User: How does this minibinder sit on its target, a META domain-containing protein from Methylotenera?

Target: MLTPKTTYLAMLPFLILCACAKPNTAAPVAMQNTLSLTQLTNKTWQVEDINQRGIIDNAHVTLMFGDDNRISGKSGCNNYSGSYTLTGNKLAVIPPMISTRMMCPPALMQLENEYIAILSTAEKVELSAMGALIMTSQNGKTITFMTNDAVKAEVEK

Starting design: GPPFYITFGPYFDLRGRDPKTLEEALRREERAARELGDDFRRQLRESGEYSPEADRIIERGVRRFIEERRRDVAAAAAA

Co-folded model of the target and the binder:
């Protein structure tokens, strides 16, 4: 009998620590700490770093957020998809996930396994001033993503 | 044909849940699995990797997941 287990950790991360060393100088309250779904969707987020160790050269690891609560991308040499919720900066990836299982060189398979392990236990995301998306897992590991897609101007009529 | 197989993971933790919560989780997982299978068919079509063989692999994987989860929920409810 297979009893695969997934634990939802709906624990609150206490983490609206955009309060790094920088003073919280410019923004009115309405511009603080709130990550909107529109900042994430319609973009391909490419992994630049996992847990401050970089990634191997020529690895193509990506994440796309859909506005239909779906995520998808490449985890290395495989494709994956799953479901997510986002409330403020609290991200949860909701089981199950589905993926291909092609064999790759060992280093790429190790990267793929590490990426999926962090992604599946994600608990929050933040955007940096440079436009990096920083994902933190429940055990404190991180993934840093970048995108080349320009952010559209927020012009209201 | 495609040189791959389909896998699922991770799953909901069934420990300590009451029967109504288990039934709701099962319905949600079954719907999610079917939707993920359809999304994956679309991804394979977009990448040029779709085939009737890939479709059968996806369908078998989704069906097996659903059957296994139904058994797991039934066992948890009986305990």
């Amino acid at each position: 009998m297979l009893t695969p287990k997934t634990t939802y950790l709906a624990m609150l991360p206490f983490l609206i620590l955009c309060a790094c060393a920088k003073p919280n100088t410019a923004a009115p309250v309405a511009m603080q700490n709130t990550l909107s779904l529109t900042q994430l969707t319609n973009k391909t987020w490419q992994v630049e770093d996992i847990n401050q160790r970089g990634i191997i050269d020529n690895a193509h690891v990506t994440l796309m957020f859909g506005d239909d609560n779906r995520i998808s991308g490449k985890s290395g040499c495989n494709n994956y998809s799953g479901s997510y919720t986002l409330t403020g900066n609290k991200l949860a990836v909701i089981p199950p996930m589905i993926s291909t299982r092609m064999m790759c060189p060992p280093a790429l398979m190790q990267l793929e396994n590490e990426y999926i392990a962090i992604l599946s236990t994600a608990e929050k995301v933040e955007l940096s001033a440079m436009g990096a998306l920083i994902m933190t897992s429940q055990n404190g590991k991180t993934i840093t993503f970048m995108t080349n897609d320009a952010v559209k101007a927020e012009v209201e009529k | 044909g495609p040189p791959f197989y389909i896998t699922f993971g991770p799953y909901f933790d069934l420990r300590g849940r009451d029967p109504k919560t288990l039934e709701e989780a099962l319905r949600r997982e079954e719907r999610a699995a079917r939707e993920l299978g359809d999304d994956f068919r679309r991804q394979l079509r977009e990448s040029g990797e779709y085939s009737p063989e890939a479709d059968r692999i996806i369908e078998r994987g989704v069906r097996r997941f659903i059957e296994e989860r139904r058994r797991d929920v039934a066992a948890a409810a009986a305990a």

Advisor: The binder's strand pairs with the target's, with Y5, T7 and G9 making backbone hydrogen bonds to target R101, S99 and M97. Its first helix lies across the neighboring sheet, with L36 and F40 near the center and E35 and D39 beside target R70. All structures and binding effects here are a model's predictions, plausible but unmeasured.

User: The first step changes binder E35, which forms a salt bridge with target R70. Does E35L improve binding?

Advisor: No, a regression is predicted. The variant has no reliable placement, perhaps because leucine cannot pair with arginine's charge.

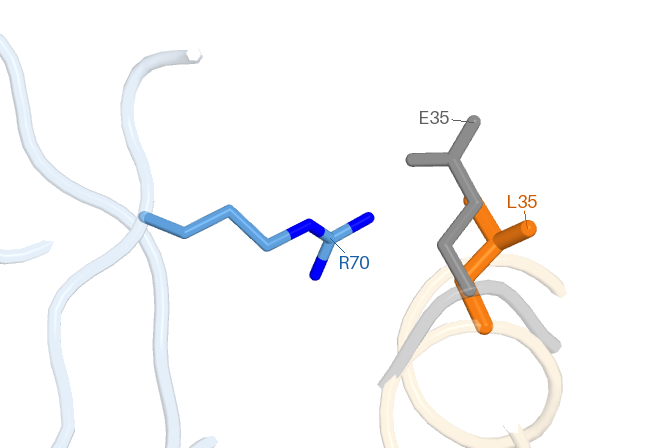
E35L beside target R70, with the old side chain gray, the new one orange and target residues blue. In every panel, a dashed line is a polar contact in that particular model; a bond that most other predictions lack is treated as absent in the text.

User: Binder L36 rests on target S81, G82, P96 and I98, D39 on R70, and F65 on P96, while R69 has no steady partner. What would you anticipate from L36P/D39E/F65L/R69P?

Advisor: A predicted decline, with no dependable pose. Two prolines could disrupt the helices, though no single substitution can be blamed.

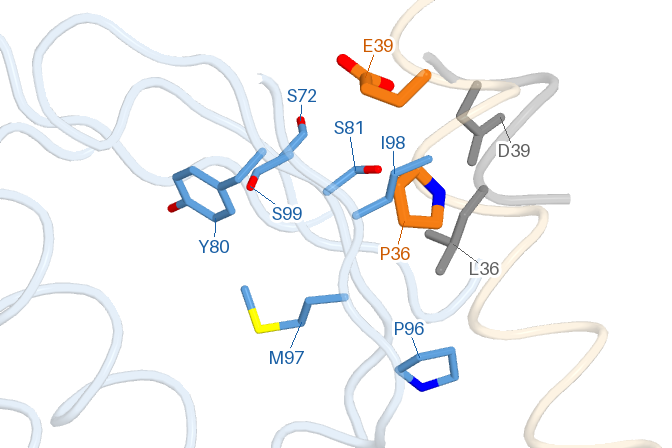
L36P and D39E overlaid on the parent pose, near target S81, P96 and I98.

User: Does G9A/Y11F/F40E/E68A tend to help or spoil binding? G9 bonds to target M97, Y11 grazes target T6 and P95, F40 contacts target N79 and T100, and E68 makes no lasting contact.

Advisor: It is expected to spoil it, and the docking becomes uncertain. Burying a charge at position 40 or crowding the loop at 9 could be responsible.

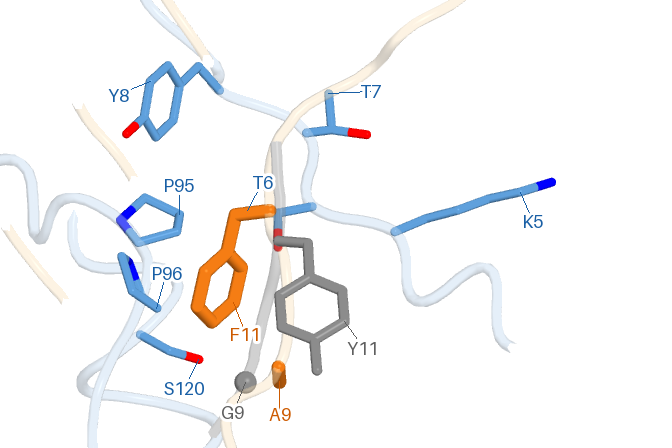
Y11F and G9A overlaid on the parent pose, near target T6, P95 and P96.

User: F8 lies against target P96 and I98, and P10 against target T6 and S120. Does F8Y/P10F give better affinity than the parent sequence?

Advisor: No, poorer predicted affinity, without a trustworthy pose. An added hydroxyl may suit that nonpolar patch badly, or the new ring may crowd the loop.

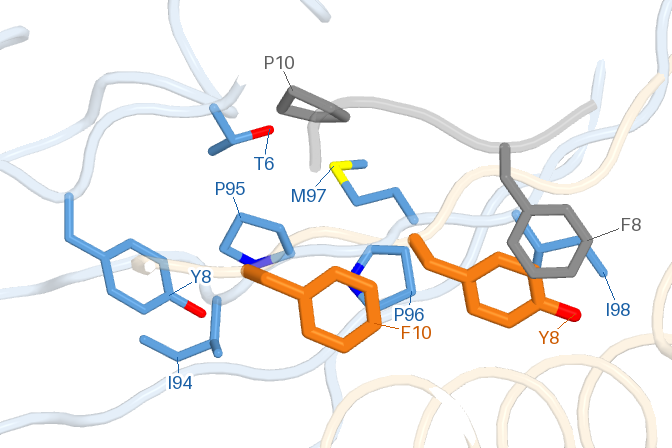
P10F and F8Y overlaid on the parent pose, near target T6, P96 and I98.

User: Is D13Q/R28Q/L36Y/E68L an improvement? Of these, only L36 steadily touches the target, around G82 and I98.

Advisor: No, the model predicts a setback and cannot settle on a placement. Tyrosine may be too bulky there, although the other substitutions could contribute.

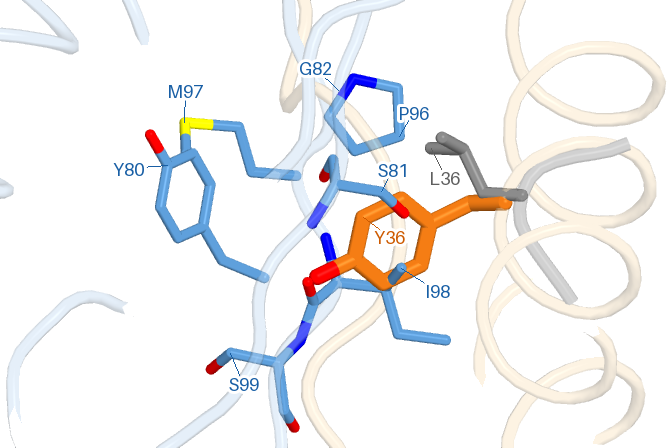
L36Y overlaid on the parent pose, near target S81, G82 and I98.

User: What would you expect from Y11M/D13N, given that Y11 only brushes target T6 and P95 and D13 has no regular partner?

Advisor: A decline in predicted binding, with an unresolved pose. Such sparse contacts don't explain it.

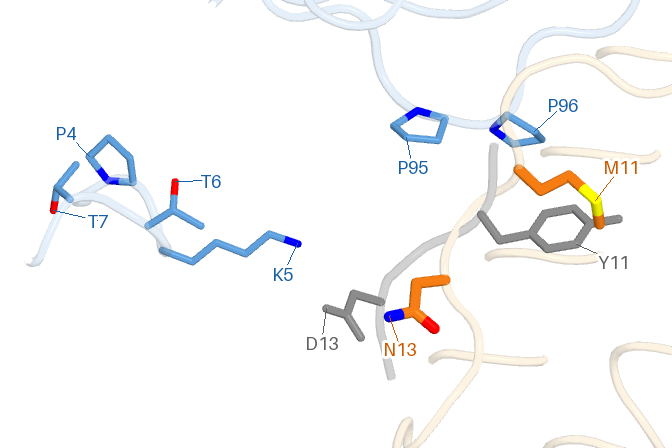
Y11M and D13N near target T6 and P95.

User: Does Y11M/L36Q help or hurt? Y11 is at the rim, and L36 covers target S81, G82, P96 and I98.

Advisor: It is predicted to hurt, leaving the placement unclear. Y11M also appears in the previous step, so the glutamine need not be at fault.

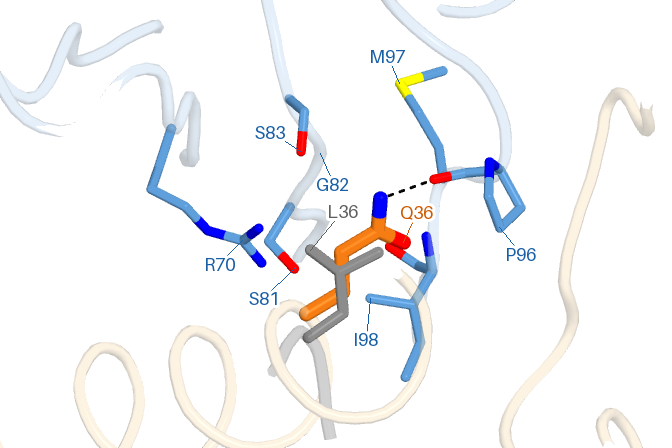
L36Q near target S81, G82, P96 and I98.

User: D39 leans on target R70. Does D39E alone raise affinity?

Advisor: No, computed affinity falls, and no convincing pose emerges. The charge is unchanged, so the extra length probably fits poorly.

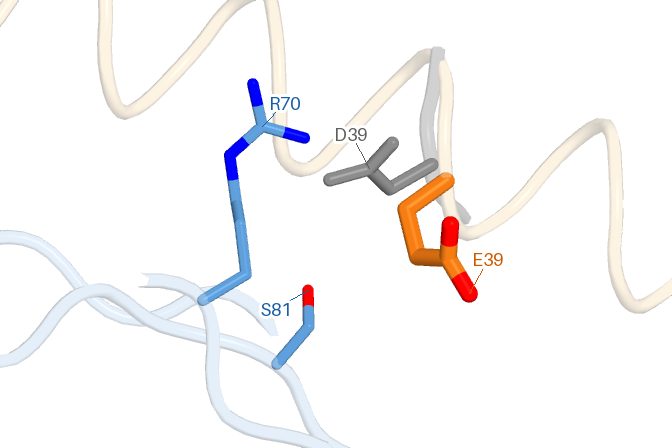
D39E overlaid on the parent pose, near target R70 and S81.

User: Does P10A, replacing the proline against target T6 and S120, improve binding?

Advisor: No, predicted binding is neither better nor worse. The binder adopts a different pose, with A10 skimming target M97, I98 and R101, so the tie says little about alanine at the original site. The parent sequence stays.

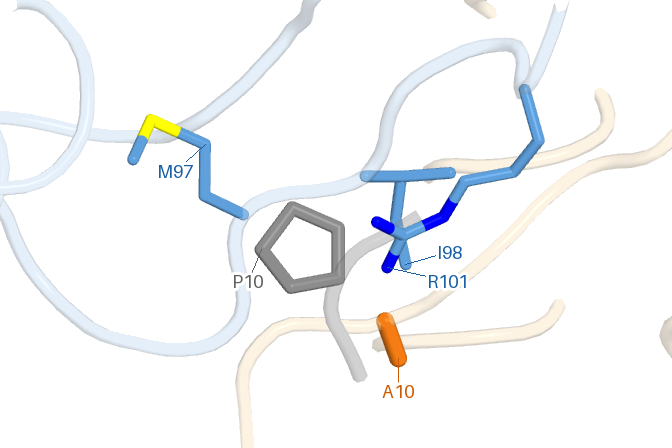
P10A near target M97, I98 and R101, with the old binder overlaid on the new pose.

User: What do you anticipate from P10H/F40S/F65Q/E68N? P10 meets target T6 and S120, F40 target N79 and T100, and F65 target P96, while E68 has no stable contact.

Advisor: Weaker predicted binding, with no secure docking. Making three nonpolar contact residues polar together plausibly removes too much packing.

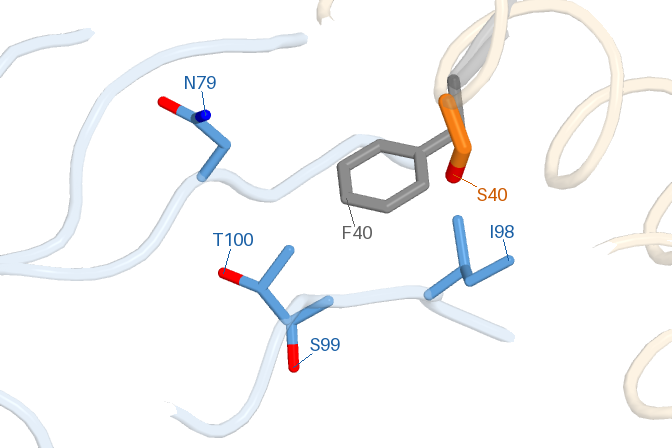
F40S overlaid on the parent pose, near target N79, I98 and T100.

User: Does F4I/F12S/E35L/L36N help or spoil binding? F4 touches target T100, F12 grazes target I94 and P95, E35 pairs with target R70, and L36 covers the patch around target I98.

Advisor: It seems to do neither in the prediction, and is not kept. I4 loses steady contact, S12 brushes target P95, and L35 only skims R70. However, N36 hydrogen-bonds to target R70 and the P96 backbone, and both it and F40 touch I98. These gains may offset the lost salt bridge.

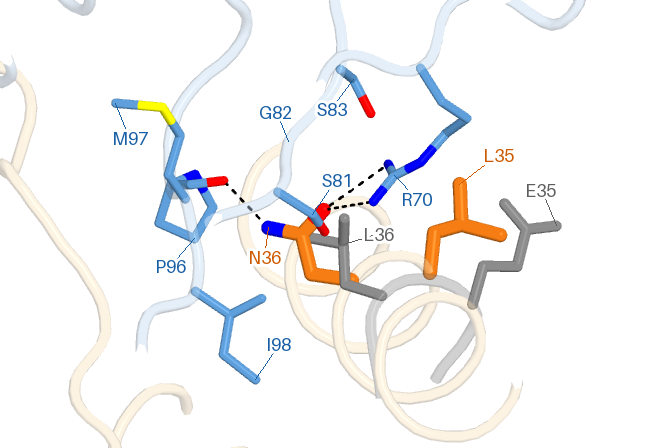
L36N and E35L near target R70, P96 and I98.

User: F40 sits against target N79 and T100. Does F40L give better affinity than the parent sequence?

Advisor: Yes, far better predicted affinity, and it becomes the parent sequence. L40 keeps both contacts and adds target I98. Binder L36 now reaches target M97, D39 reaches S81, and Q43 bonds to the Y80 backbone. A smaller side chain that is still hydrophobic probably lets the helix settle closer.

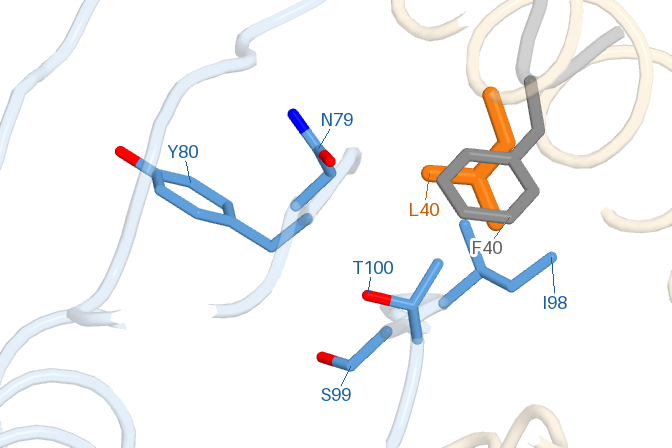
F40L among target N79, I98 and T100.

User: Is F4Y/L36A/D39H/F65Q an improvement on that? F4 contacts target T100 and M102, L36 target S81, G82 and P96 through I98, D39 target R70 and S81, and F65 target P96.

Advisor: No, a large regression is predicted, with no credible pose. Alanine may leave a gap, and histidine removes the negative charge beside target R70, but the four effects can't be separated.

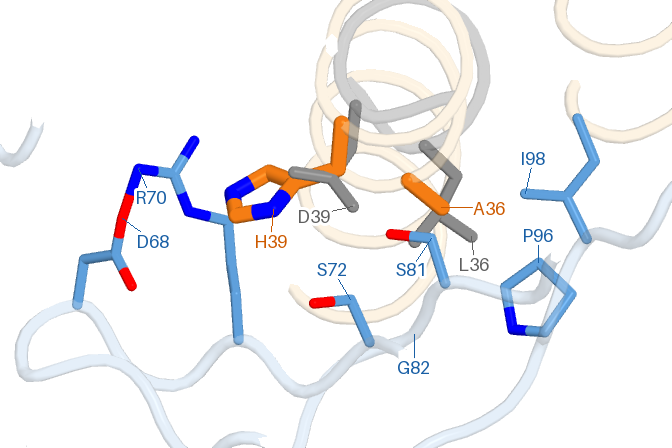
L36A and D39H near target R70, S81 and I98.

User: Y5 meets target R101 with both backbone and ring. What would you expect from Y5E?

Advisor: A predicted decline. The backbone bond survives and binder E29 gains target P96, but the side-chain packing on R101 disappears and no salt bridge replaces it. A ring lying along the arginine apparently serves better than an opposite charge.

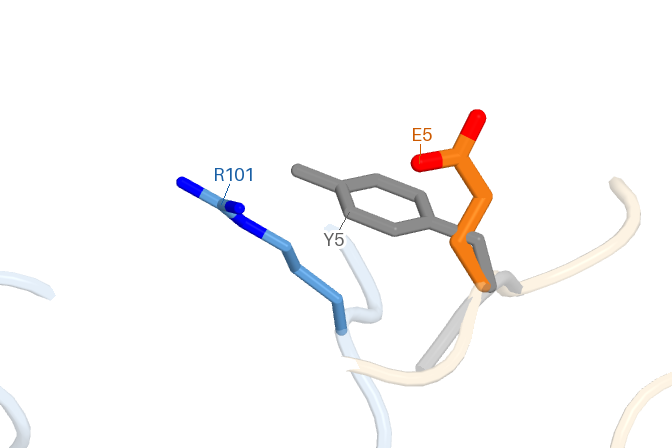
Y5E beside target R101.

User: Does F12A/S47D help or hurt? F12 only just reaches target P95, and S47 has no consistent partner.

Advisor: It is predicted to help, and both substitutions carry forward. D47 forms a salt bridge with target K74 and a hydrogen bond to N79. A12 still grazes target P95, while L36 loses M97. The new charge pair is the likeliest cause, though it is never tested alone.

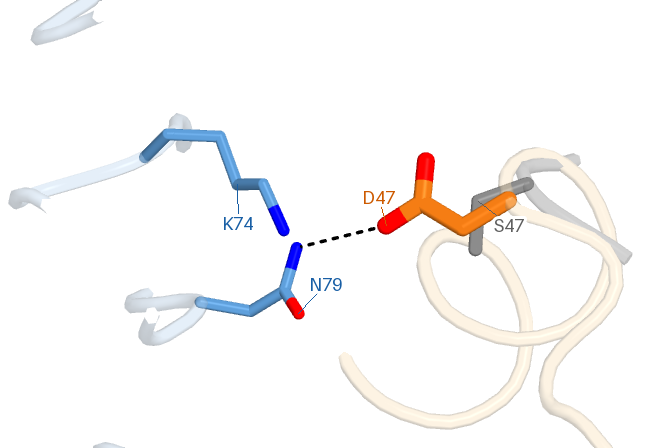
S47D near target K74 and N79.

User: Does Y11G/E23L/L36Q/Q43M beat this parent sequence in affinity? Y11 brushes target P95 and E23 has no steady contact. L36 touches target R70, S81, G82, P96 and I98, and Q43 hydrogen-bonds to target N79 and the Y80 backbone.

Advisor: Yes, predicted affinity is better, and all four are kept. Q36 lies against target S81, G82 and I98 while bonding to the backbone of P96 and I98. M43 trades hydrogen bonds for packing against target S72, G73 and N79. G11 and L23 add no contacts. Elsewhere, binder E29 and E35 gain packing against target P96 and R70 respectively, while P10 and D39 lose theirs against S120 and R70.

Glutamine may satisfy exposed backbone groups that leucine can only cover. It fares worse earlier, alongside Y11M and F40, so context seems to matter and no substitution earns sole credit.

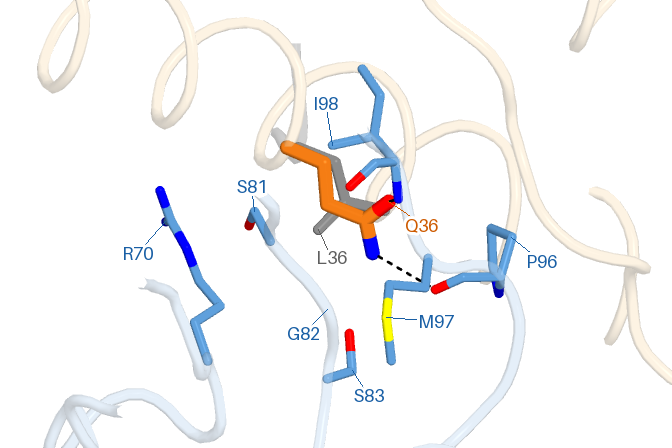
L36Q among target S81, G82, P96 and I98.

User: Which design is best overall, and what does this target want?

Advisor: The best carries Y11G/F12A/E23L/L36Q/F40L/Q43M/S47D. It has a confidently modelled interface and is predicted to bind far better than the start.

Final design: GPPFYITFGPGADLRGRDPKTLLEALRREERAAREQGDDLRRMLREDGEYSPEADRIIERGVRRFIEERRRDVAAAAAA

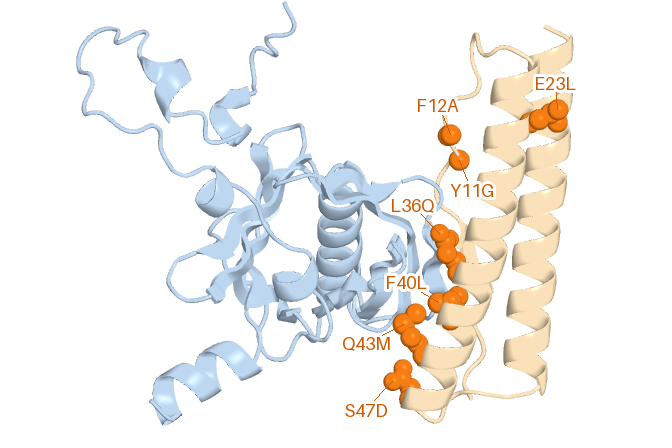
The final complex, with the target pale blue, the binder pale orange and the changed side chains as orange spheres.

The predictions favor keeping binder positions 5, 7 and 9 paired with the target strand, with a ring at 5 against target R101. Hydrophobic F4, I6, F8 and F65 cover target P96, I98, T100 and M102. On the helix, the clearest preference is leucine over phenylalanine at 40. Aspartate suits 39, beside target R70 and S81, and E35 is worth retaining. With less certainty, they favor glutamine at 36 to bond with the target backbone, methionine at 43 over target S72 and G73, and aspartate at 47 facing target K74.

They argue against glutamate at 5 or 39 and against leucine at 35 on its own. Helix prolines, tyrosine or alanine at 36, and polar residues at 40 also look unfavorable, though those appear only in combinations.